# A nanobody against a DUF2283 domain-containing protein

The surface covered by this nanobody was built around one helix of its target, a DUF2283 domain-containing protein from a Dehalococcoidia bacterium. The helix offered a mix of hydrophobic, polar and charged side chains, with the target's N-terminal segment and several loops and strands nearby.

Target sequence: MQDQRAEYDEARDRLYVQLLDESVDNTVALDDRRSVDYTADGRIVGVQFAKPFAGGINLSGIPLARVVGALILQSGHKFRMVE

Starting nanobody: QVQLVESGGGLVQAGGSLRLSCAASGNIRSLSILGWYRQTPGSQRELVATIGGNIFSSAGNTNYVDSVKGRFTISGDNAKNTVYLQMSSLKPEDTAVYYCNLIFLSSRLSTADEYWGQGTQVTVSS

Co-folded model of the target and the binder:
């Protein structure tokens, strides 16, 4: 589905990786740069990365990290991968 | 149900070339991403290249990590349900087991439809 995609806001240096086109029920912050949005029944809607160009992207601990990483690479936007 | 079989690995001298194949059996749905990963002992699998959209056609959307860009080319062959990784200008640091990974992008990604091949060893000698 075209619903799975990575969208980069260059002006704000913010990346959102959308996995589902559904309402966000709650958001869990993994740290000050990464948060995960969920539906009410616990499915992942998307992942937000703050300052991915300035600070890189850390996929550690992100649910479905391989899917998230693949969508980022498929978007054509290039980010430094960090740990 | 899908199975992936990699082939084309082997021993090659630095500067040489290899073409890896990932042959898929079964029906591949249109919303998919195929990725090549590599792994050395003691490390996590590292994403190297992806192809999405029409993964078996020349029109597929390909992207590469910087360490292989310009040296590796991913392509598809619709007639054979096969994706290739053409590797050139090989370096000793490219030595790894290479895996293909297929992800179906569905509205139920909570347990992604993800498939792995068995891996194929690439060894680049100096």
């Amino acid at each position: 589905m075209q619903d799975q995609r990575a969208e980069y806001d260059e002006a704000r240096d913010r990346l959102y990786v959308q996995l589902l086109d559904e309402s966000v029920d709650n958001t869990v912050a993994l740290d000050d740069r990464r948060s995960v949005d969920y539906t009410a029944d616990g499915r992942i809607v998307g992942v937000q990365f703050a300052k991915p160009f300035a600070g890189g992207i850390n996929l550690s601990g992100i649910p479905l990290a391989r899917v998230v990483g693949a969508l980022i690479l498929q978007s054509g936007h290039k980010f430094r991968m960090v740990e | 149900q899908v199975q992936l079989v990699e082939s084309g690995g082997g021993l090659v001298q630095a500067g040489g070339s290899l073409r890896l194949s990932c042959a898929a059996s079964g029906n591949i749905r249109s919303l998919s991403i195929l990725g090549w990963y590599r792994q050395t002992p003691g490390s996590q699998r590292e994403l190297v290249a992806t192809i999405g959209g029409n993964i078996f056609s020349s029109a597929g959307n390909t992207n590469y990590v910087d360490s292989v860009k310009g040296r590796f080319t991913i392509s598809g062959d619709n007639a054979k349900n096969t994706v290739y990784l053409q590797m050139s200008s090989l370096k000793p640091e490219d030595t790894a087991v290479y895996y293909c990974n297929l992800i179906f992008l569905s509205s139920r990604l909570s347990t992604a439809d993800e498939y792995w091949g068995q891996g194929t060893q690439v060894t680049v000698s100096s």

Residues are numbered sequentially along each chain, without an antibody numbering scheme. All structures and outcomes described here were computed, and none was measured.

At the outset, the binder's I33 rested on target A70 and L71, and its L47 on target L73. Binder residues in and around CDR2 hydrogen-bonded to target Q74, while Y37, I103, E114 and W116 gathered around target R66. Each round mutated the current lead, initially the starting nanobody, and was judged against it.

## CDR2 and the helix

Round 1 combined T50→W/S106→D, a pair predicted to impair binding. In CDR2, T50 had packed against and hydrogen-bonded to target Q74, whereas S106 in CDR3 only grazed target Q4. The variant could not be placed reliably on the target. Tryptophan may have been too bulky beside the helix, but the new negative charge was not tested separately.

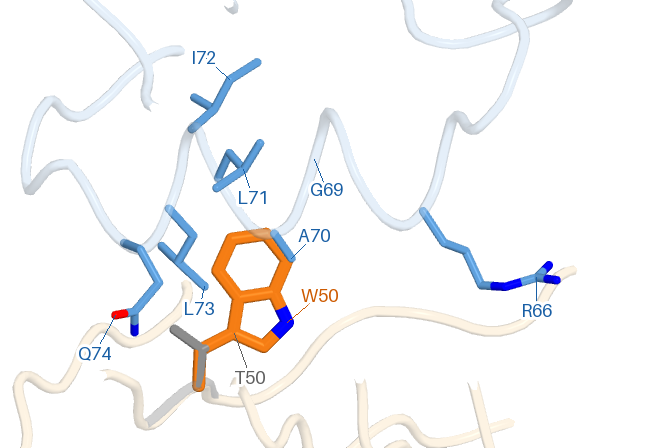
T50→W overlaid on the earlier pose near target A70, L73 and Q74, with the old side chain gray, the new one orange and target residues blue. Throughout, dashed lines are the polar contacts of just the one model drawn; the discussion ignores those that don't recur across predictions.

In round 2, G52→N gave a poorer predicted binder. The backbone of this CDR2 glycine had formed a hydrogen bond with target Q74, and the mutant had no dependable docked structure. One possibility is that this arrangement of the complex accommodated an added side chain poorly.

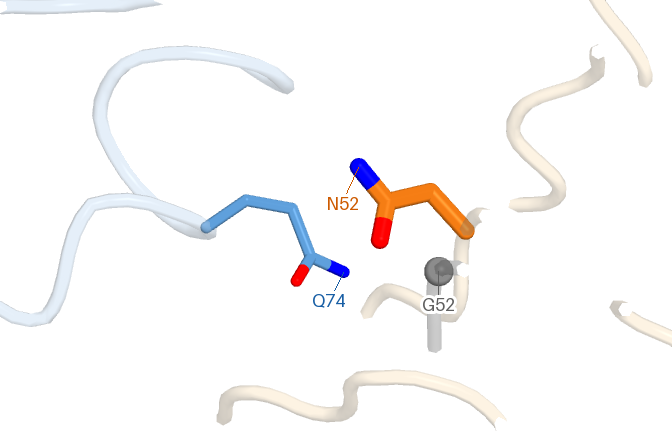
G52→N beside target Q74.

## The CDR1 and CDR3 edges

L31→F/L109→F, in round 3, was computed to be unfavorable. L31 in CDR1 had brushed target M1, and L109 in CDR3 had lain against target L19. Both mutations kept hydrophobic character but introduced larger, flat rings. With the resulting pose uncertain, neither could be singled out.

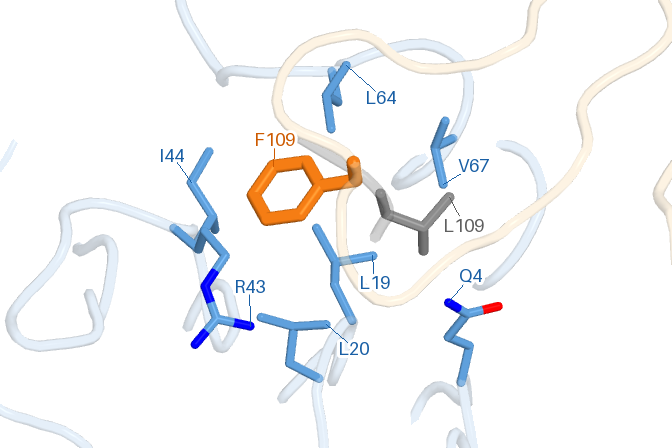
L109→F among target Q4, L19, L20, L64 and V67.

Round 4 tested S107→P, which was predicted to impair binding. This CDR3 serine had made only glancing contact with target L20 and R43, yet the mutant found no convincing placement. Proline restricts the backbone and removes its amide hydrogen, so a change in loop shape is a plausible cause.

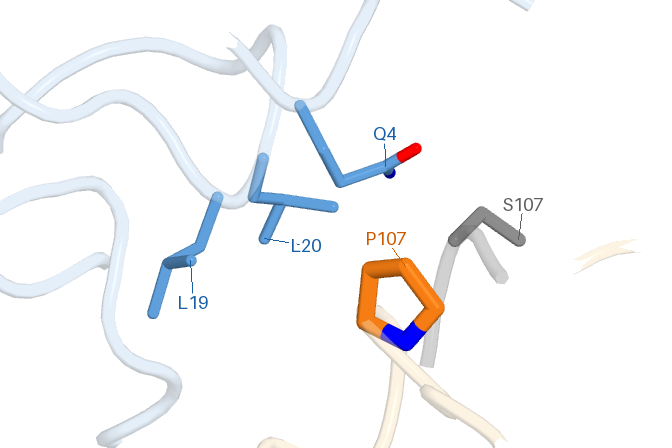
S107→P near target Q4, L19 and L20.

## Side chains facing the helix and its neighboring loops

The T50→S variant of round 5 was a poorer predicted binder. Serine kept the hydroxyl with which threonine could hydrogen-bond to target Q74, but lacked the methyl group, and no trustworthy complex emerged. This suggested that nonpolar packing at this CDR2 position mattered and that a hydroxyl was not enough.

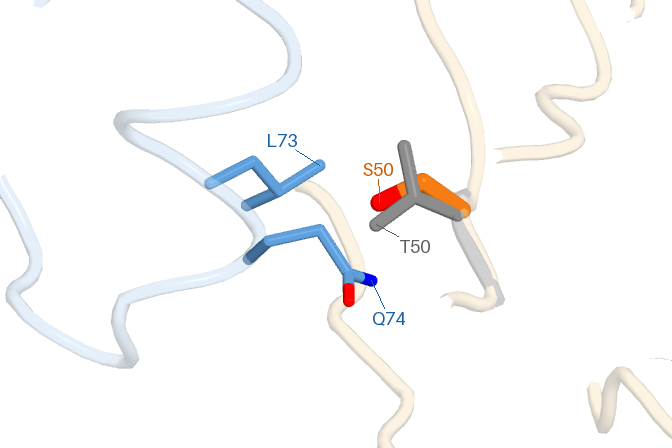
T50→S overlaid on the earlier pose beside target L73 and Q74.

For round 6, L109→N was computed to be unfavorable. A CDR3 leucine that packed against target L19 became a polar residue of similar size, leaving the pose unresolved. An amide is a poor partner for a leucine side chain, so the loss of hydrophobic contact may have been responsible.

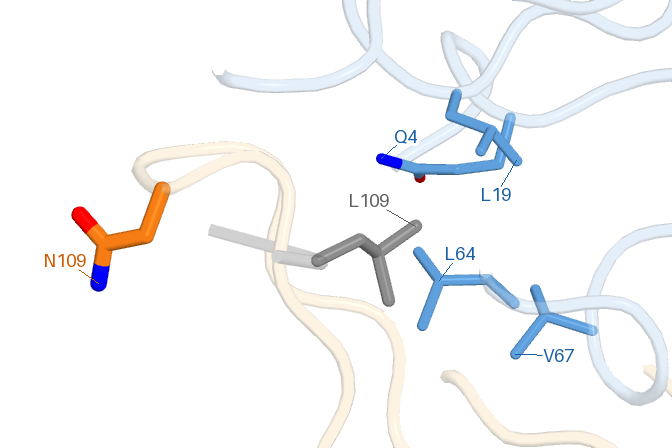
L109→N overlaid on the earlier pose near target Q4, L19, L64 and V67.

L105→M was predicted to impair binding in round 7. This CDR3 leucine had leaned on target Q4, and with methionine the binder's position was uncertain. Both residues are hydrophobic, so leucine's branched, less flexible shape may have counted. The starting nanobody remained the current lead.

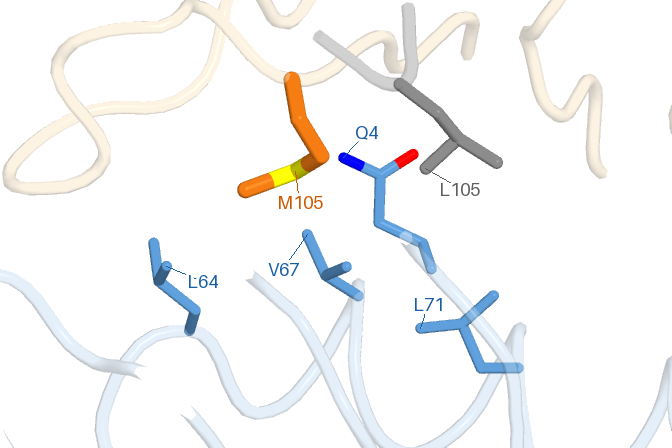
L105→M among target Q4, L64, V67 and L71.

Round 8 brought T50→I/S110→N and a far better predicted binder. I50 gave up threonine's hydrogen bond to target Q74 but packed against A70, L73 and Q74 on the helix. Isoleucine is branched like threonine and more hydrophobic, which probably suited that patch. In CDR3, S110 had only skimmed target L64, whereas N110 hydrogen-bonded to the backbone of target G42 and I44 and packed against R43 and I44. An amide can both donate and accept hydrogen bonds, a useful match for exposed strand backbone.

The pose also shifted. Binder Y37 exchanged packing on target R66 for a hydrogen bond, N101 gained a hydrogen bond to the same arginine, and S107 settled against target L20. Binder N63 lost its packing on target L73 and its bond to the Q74 backbone. The gain could not be divided between the two mutations, and both entered the current lead.

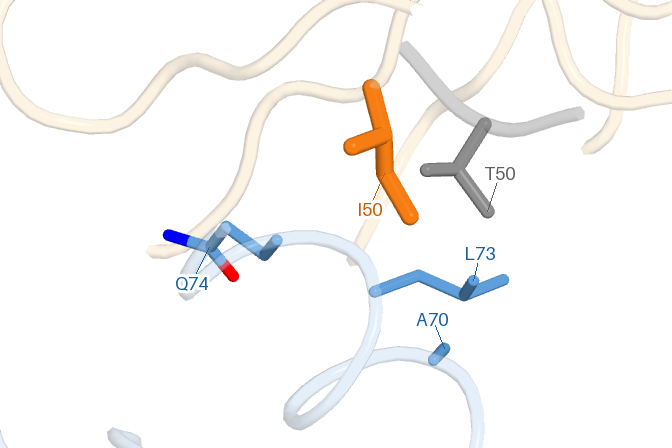
T50→I against target A70, L73 and Q74.

## Loop positions at the rim

In round 9, S106→N was predicted to improve binding and was carried forward. Neither serine nor asparagine at this CDR3 position kept a steady contact with the target, and neighboring S107 lost its packing on target L20. The contacts did not explain the gain, though an effect on loop conformation is possible.

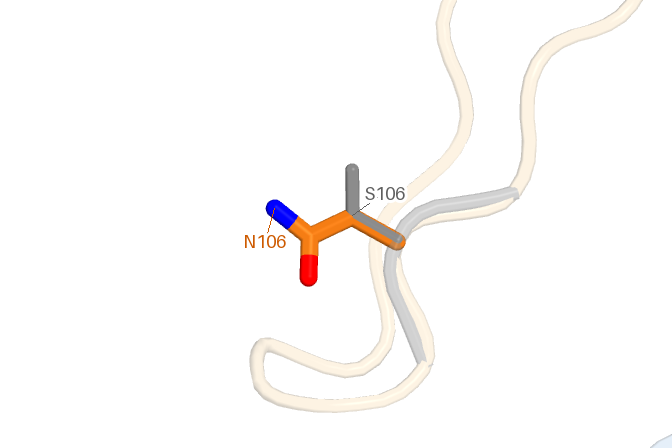
S106→N, with no target residue close enough to be drawn.

S57→K was computed to be essentially neutral in round 10. This CDR2 position had no lasting target contact before or after, so the added positive charge presumably had no partner. The current lead kept its serine.

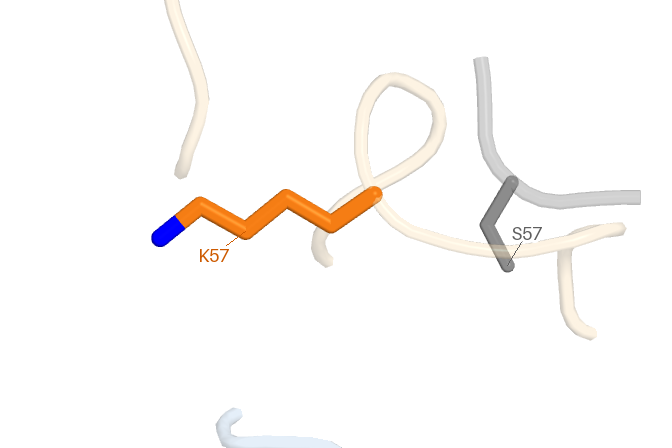
S57→K, with the old binder overlaid on the new pose and no target residue close enough to be drawn.

## CDR2 and the target's N-terminal segment

Round 11 applied G52→N to the current lead, and the mutation was predicted to improve binding. The glycine had by then retained only a marginal contact with target Q74. Asparagine packed against target Q2, L71 and Q74 and hydrogen-bonded to both the side chain and backbone of Q4, linking the helix to the N-terminal segment. It was retained.

The same mutation had been unfavorable in round 2, when the glycine backbone was bonded to Q74. The intervening shift in pose probably opened room for the amide, showing how a mutation's value can depend on its background.

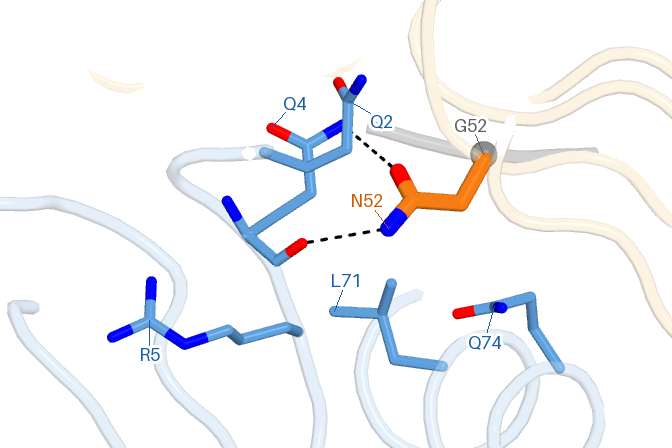
G52→N among target Q2, Q4, R5, L71 and Q74.

## CDR3 and the start of the helix

T111→W, in round 12, produced a far poorer predicted binder. The threonine had made just a slight contact with target L64, and the tryptophan variant could not be docked with confidence. Sparse contact evidently did not guarantee spare room. The large ring may have disturbed CDR3, including the adjacent N110.

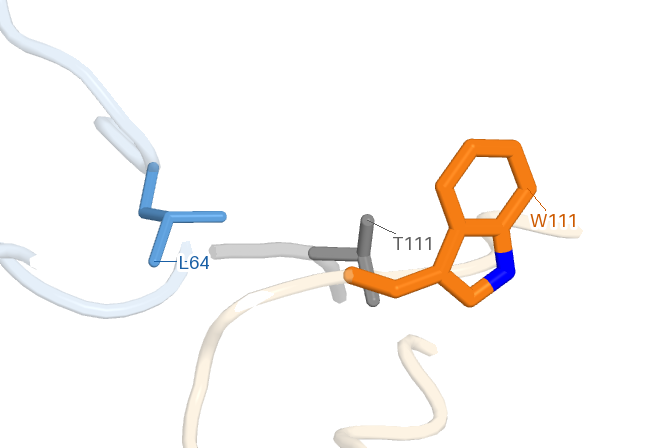
T111→W beside target L64.

Round 13 paired L105→D/E114→Y and was computed to be strongly unfavorable. In the current lead, L105 packed against target V67, while E114 packed against target R66 and formed a salt bridge with it. The mutations put a charge at a hydrophobic contact and removed the charge from an ion pair. No reliable pose remained, and either change could have been responsible.

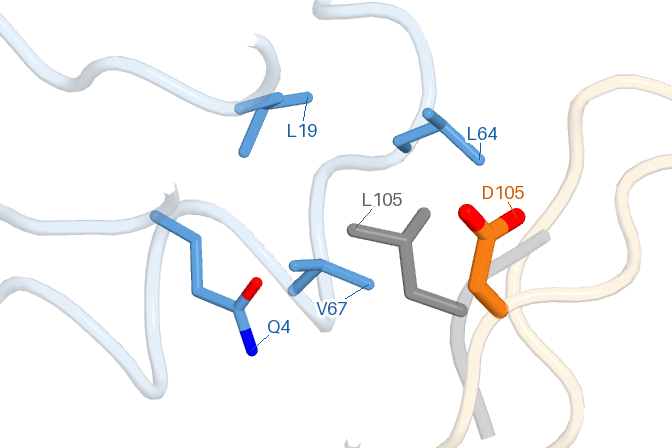
L105→D overlaid on the earlier pose near target Q4, L19, L64 and V67.

With G53→D/I103→L, round 14 yielded a poorer predicted binder. G53 in CDR2 had lightly touched target Q2, and D53 held no steady contact. In CDR3, I103 had packed against target R66, and L103 reached both R66 and V67. Wider contact therefore did not ensure a better design, although the cost might have come from replacing the flexible glycine, altering the branching at position 103, or both.

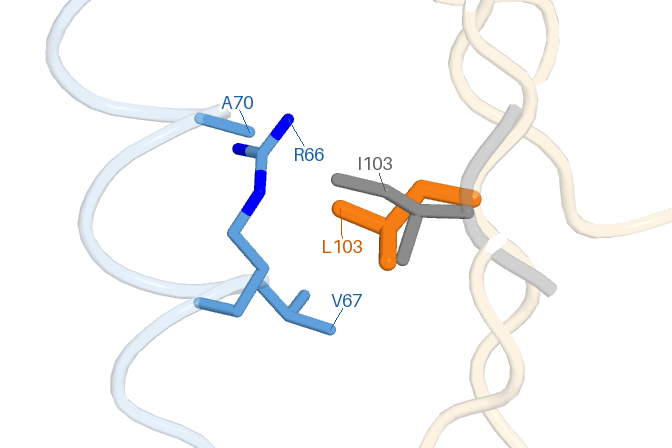
I103→L against target R66, V67 and A70.

I103→A was predicted to impair binding severely in round 15. Alanine removed most of the side chain that had lain against target R66, and the complex lost its well-defined pose. The long stem of an arginine offers a packing surface, and a methyl group was probably too small to cover it.

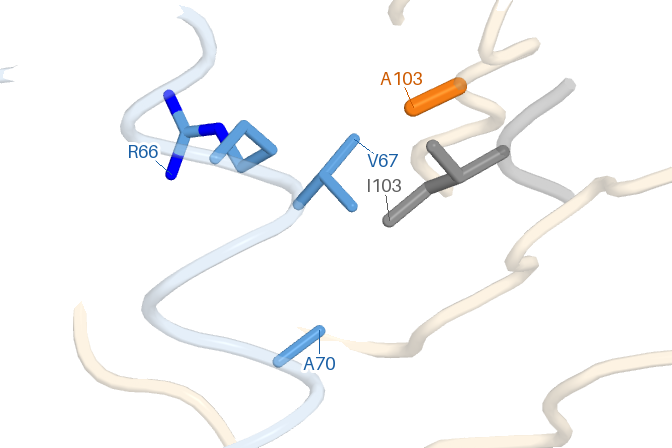
I103→A near target R66, V67 and A70.

In round 16, E114→R was computed to be highly unfavorable. The glutamate's salt bridge and packing with target R66 gave way to a variant with no credible placement. Loss of the ion pair, perhaps compounded by repulsion between two arginines, is the likely reason. It would also fit round 13, where tyrosine removed the same negative charge.

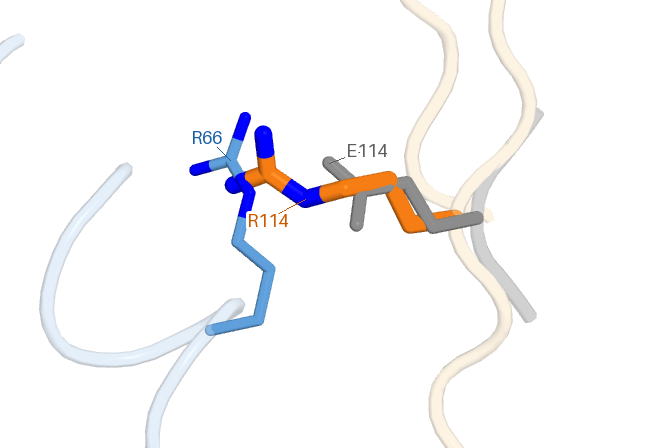
E114→R overlaid on the earlier pose beside target R66.

## The complete interface

The best design was the one from round 11, carrying T50→I/G52→N/S106→N/S110→N. It was a far better predicted binder than the starting nanobody, and its interface was modelled with confidence.

Final nanobody: QVQLVESGGGLVQAGGSLRLSCAASGNIRSLSILGWYRQTPGSQRELVAIINGNIFSSAGNTNYVDSVKGRFTISGDNAKNTVYLQMSSLKPEDTAVYYCNLIFLNSRLNTADEYWGQGTQVTVSS

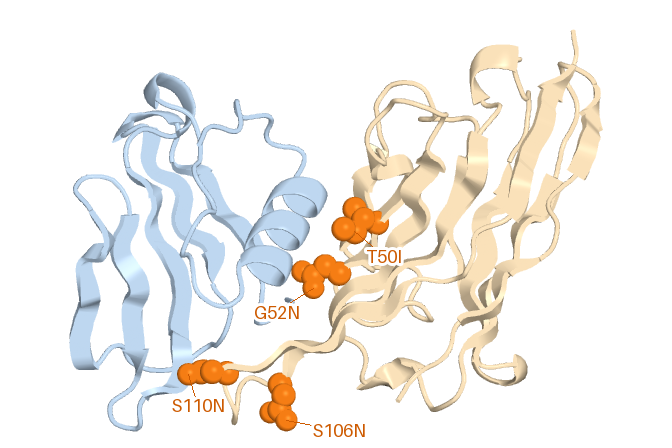
The final complex, with the target pale blue, the binder pale orange and side chains that differ from the start shown as orange spheres.

## What the target wants from a binder

The predictions favored surrounding target R66 with complementary binder side chains: a negative charge at 114, a substantial aliphatic residue at 103, and hydrogen-bonding partners in Y37 and N101. Along the rest of the helix they favored aliphatic packing, with binder L105 on target V67, I33 on A70 and L71, L47 on L73, and I50 on A70 and Q74.

Polar groups secured the margins. Binder N110 bonded to the backbone of target G42 and I44, although its benefit was seen only together with I50. Binder N52 engaged target Q4, but was favorable only in the shifted pose. Binder N61 and N63 held the end of the helix, the S32 backbone bonded to target Q4, and D66 paired with target K78. Asparagine was also preferred at 106, for reasons the contacts left open.

The predictions disfavored reversing the charge at 114, shrinking 103 to alanine or the starting threonine at 50 to serine, and placing tryptophan at 111. In the starting pose they also disfavored methionine at 105, proline at 107 and asparagine at 109. No variant that introduced an aromatic ring was favorable, so the computed preference was for aliphatic side chains against the helix and well-placed amides around it.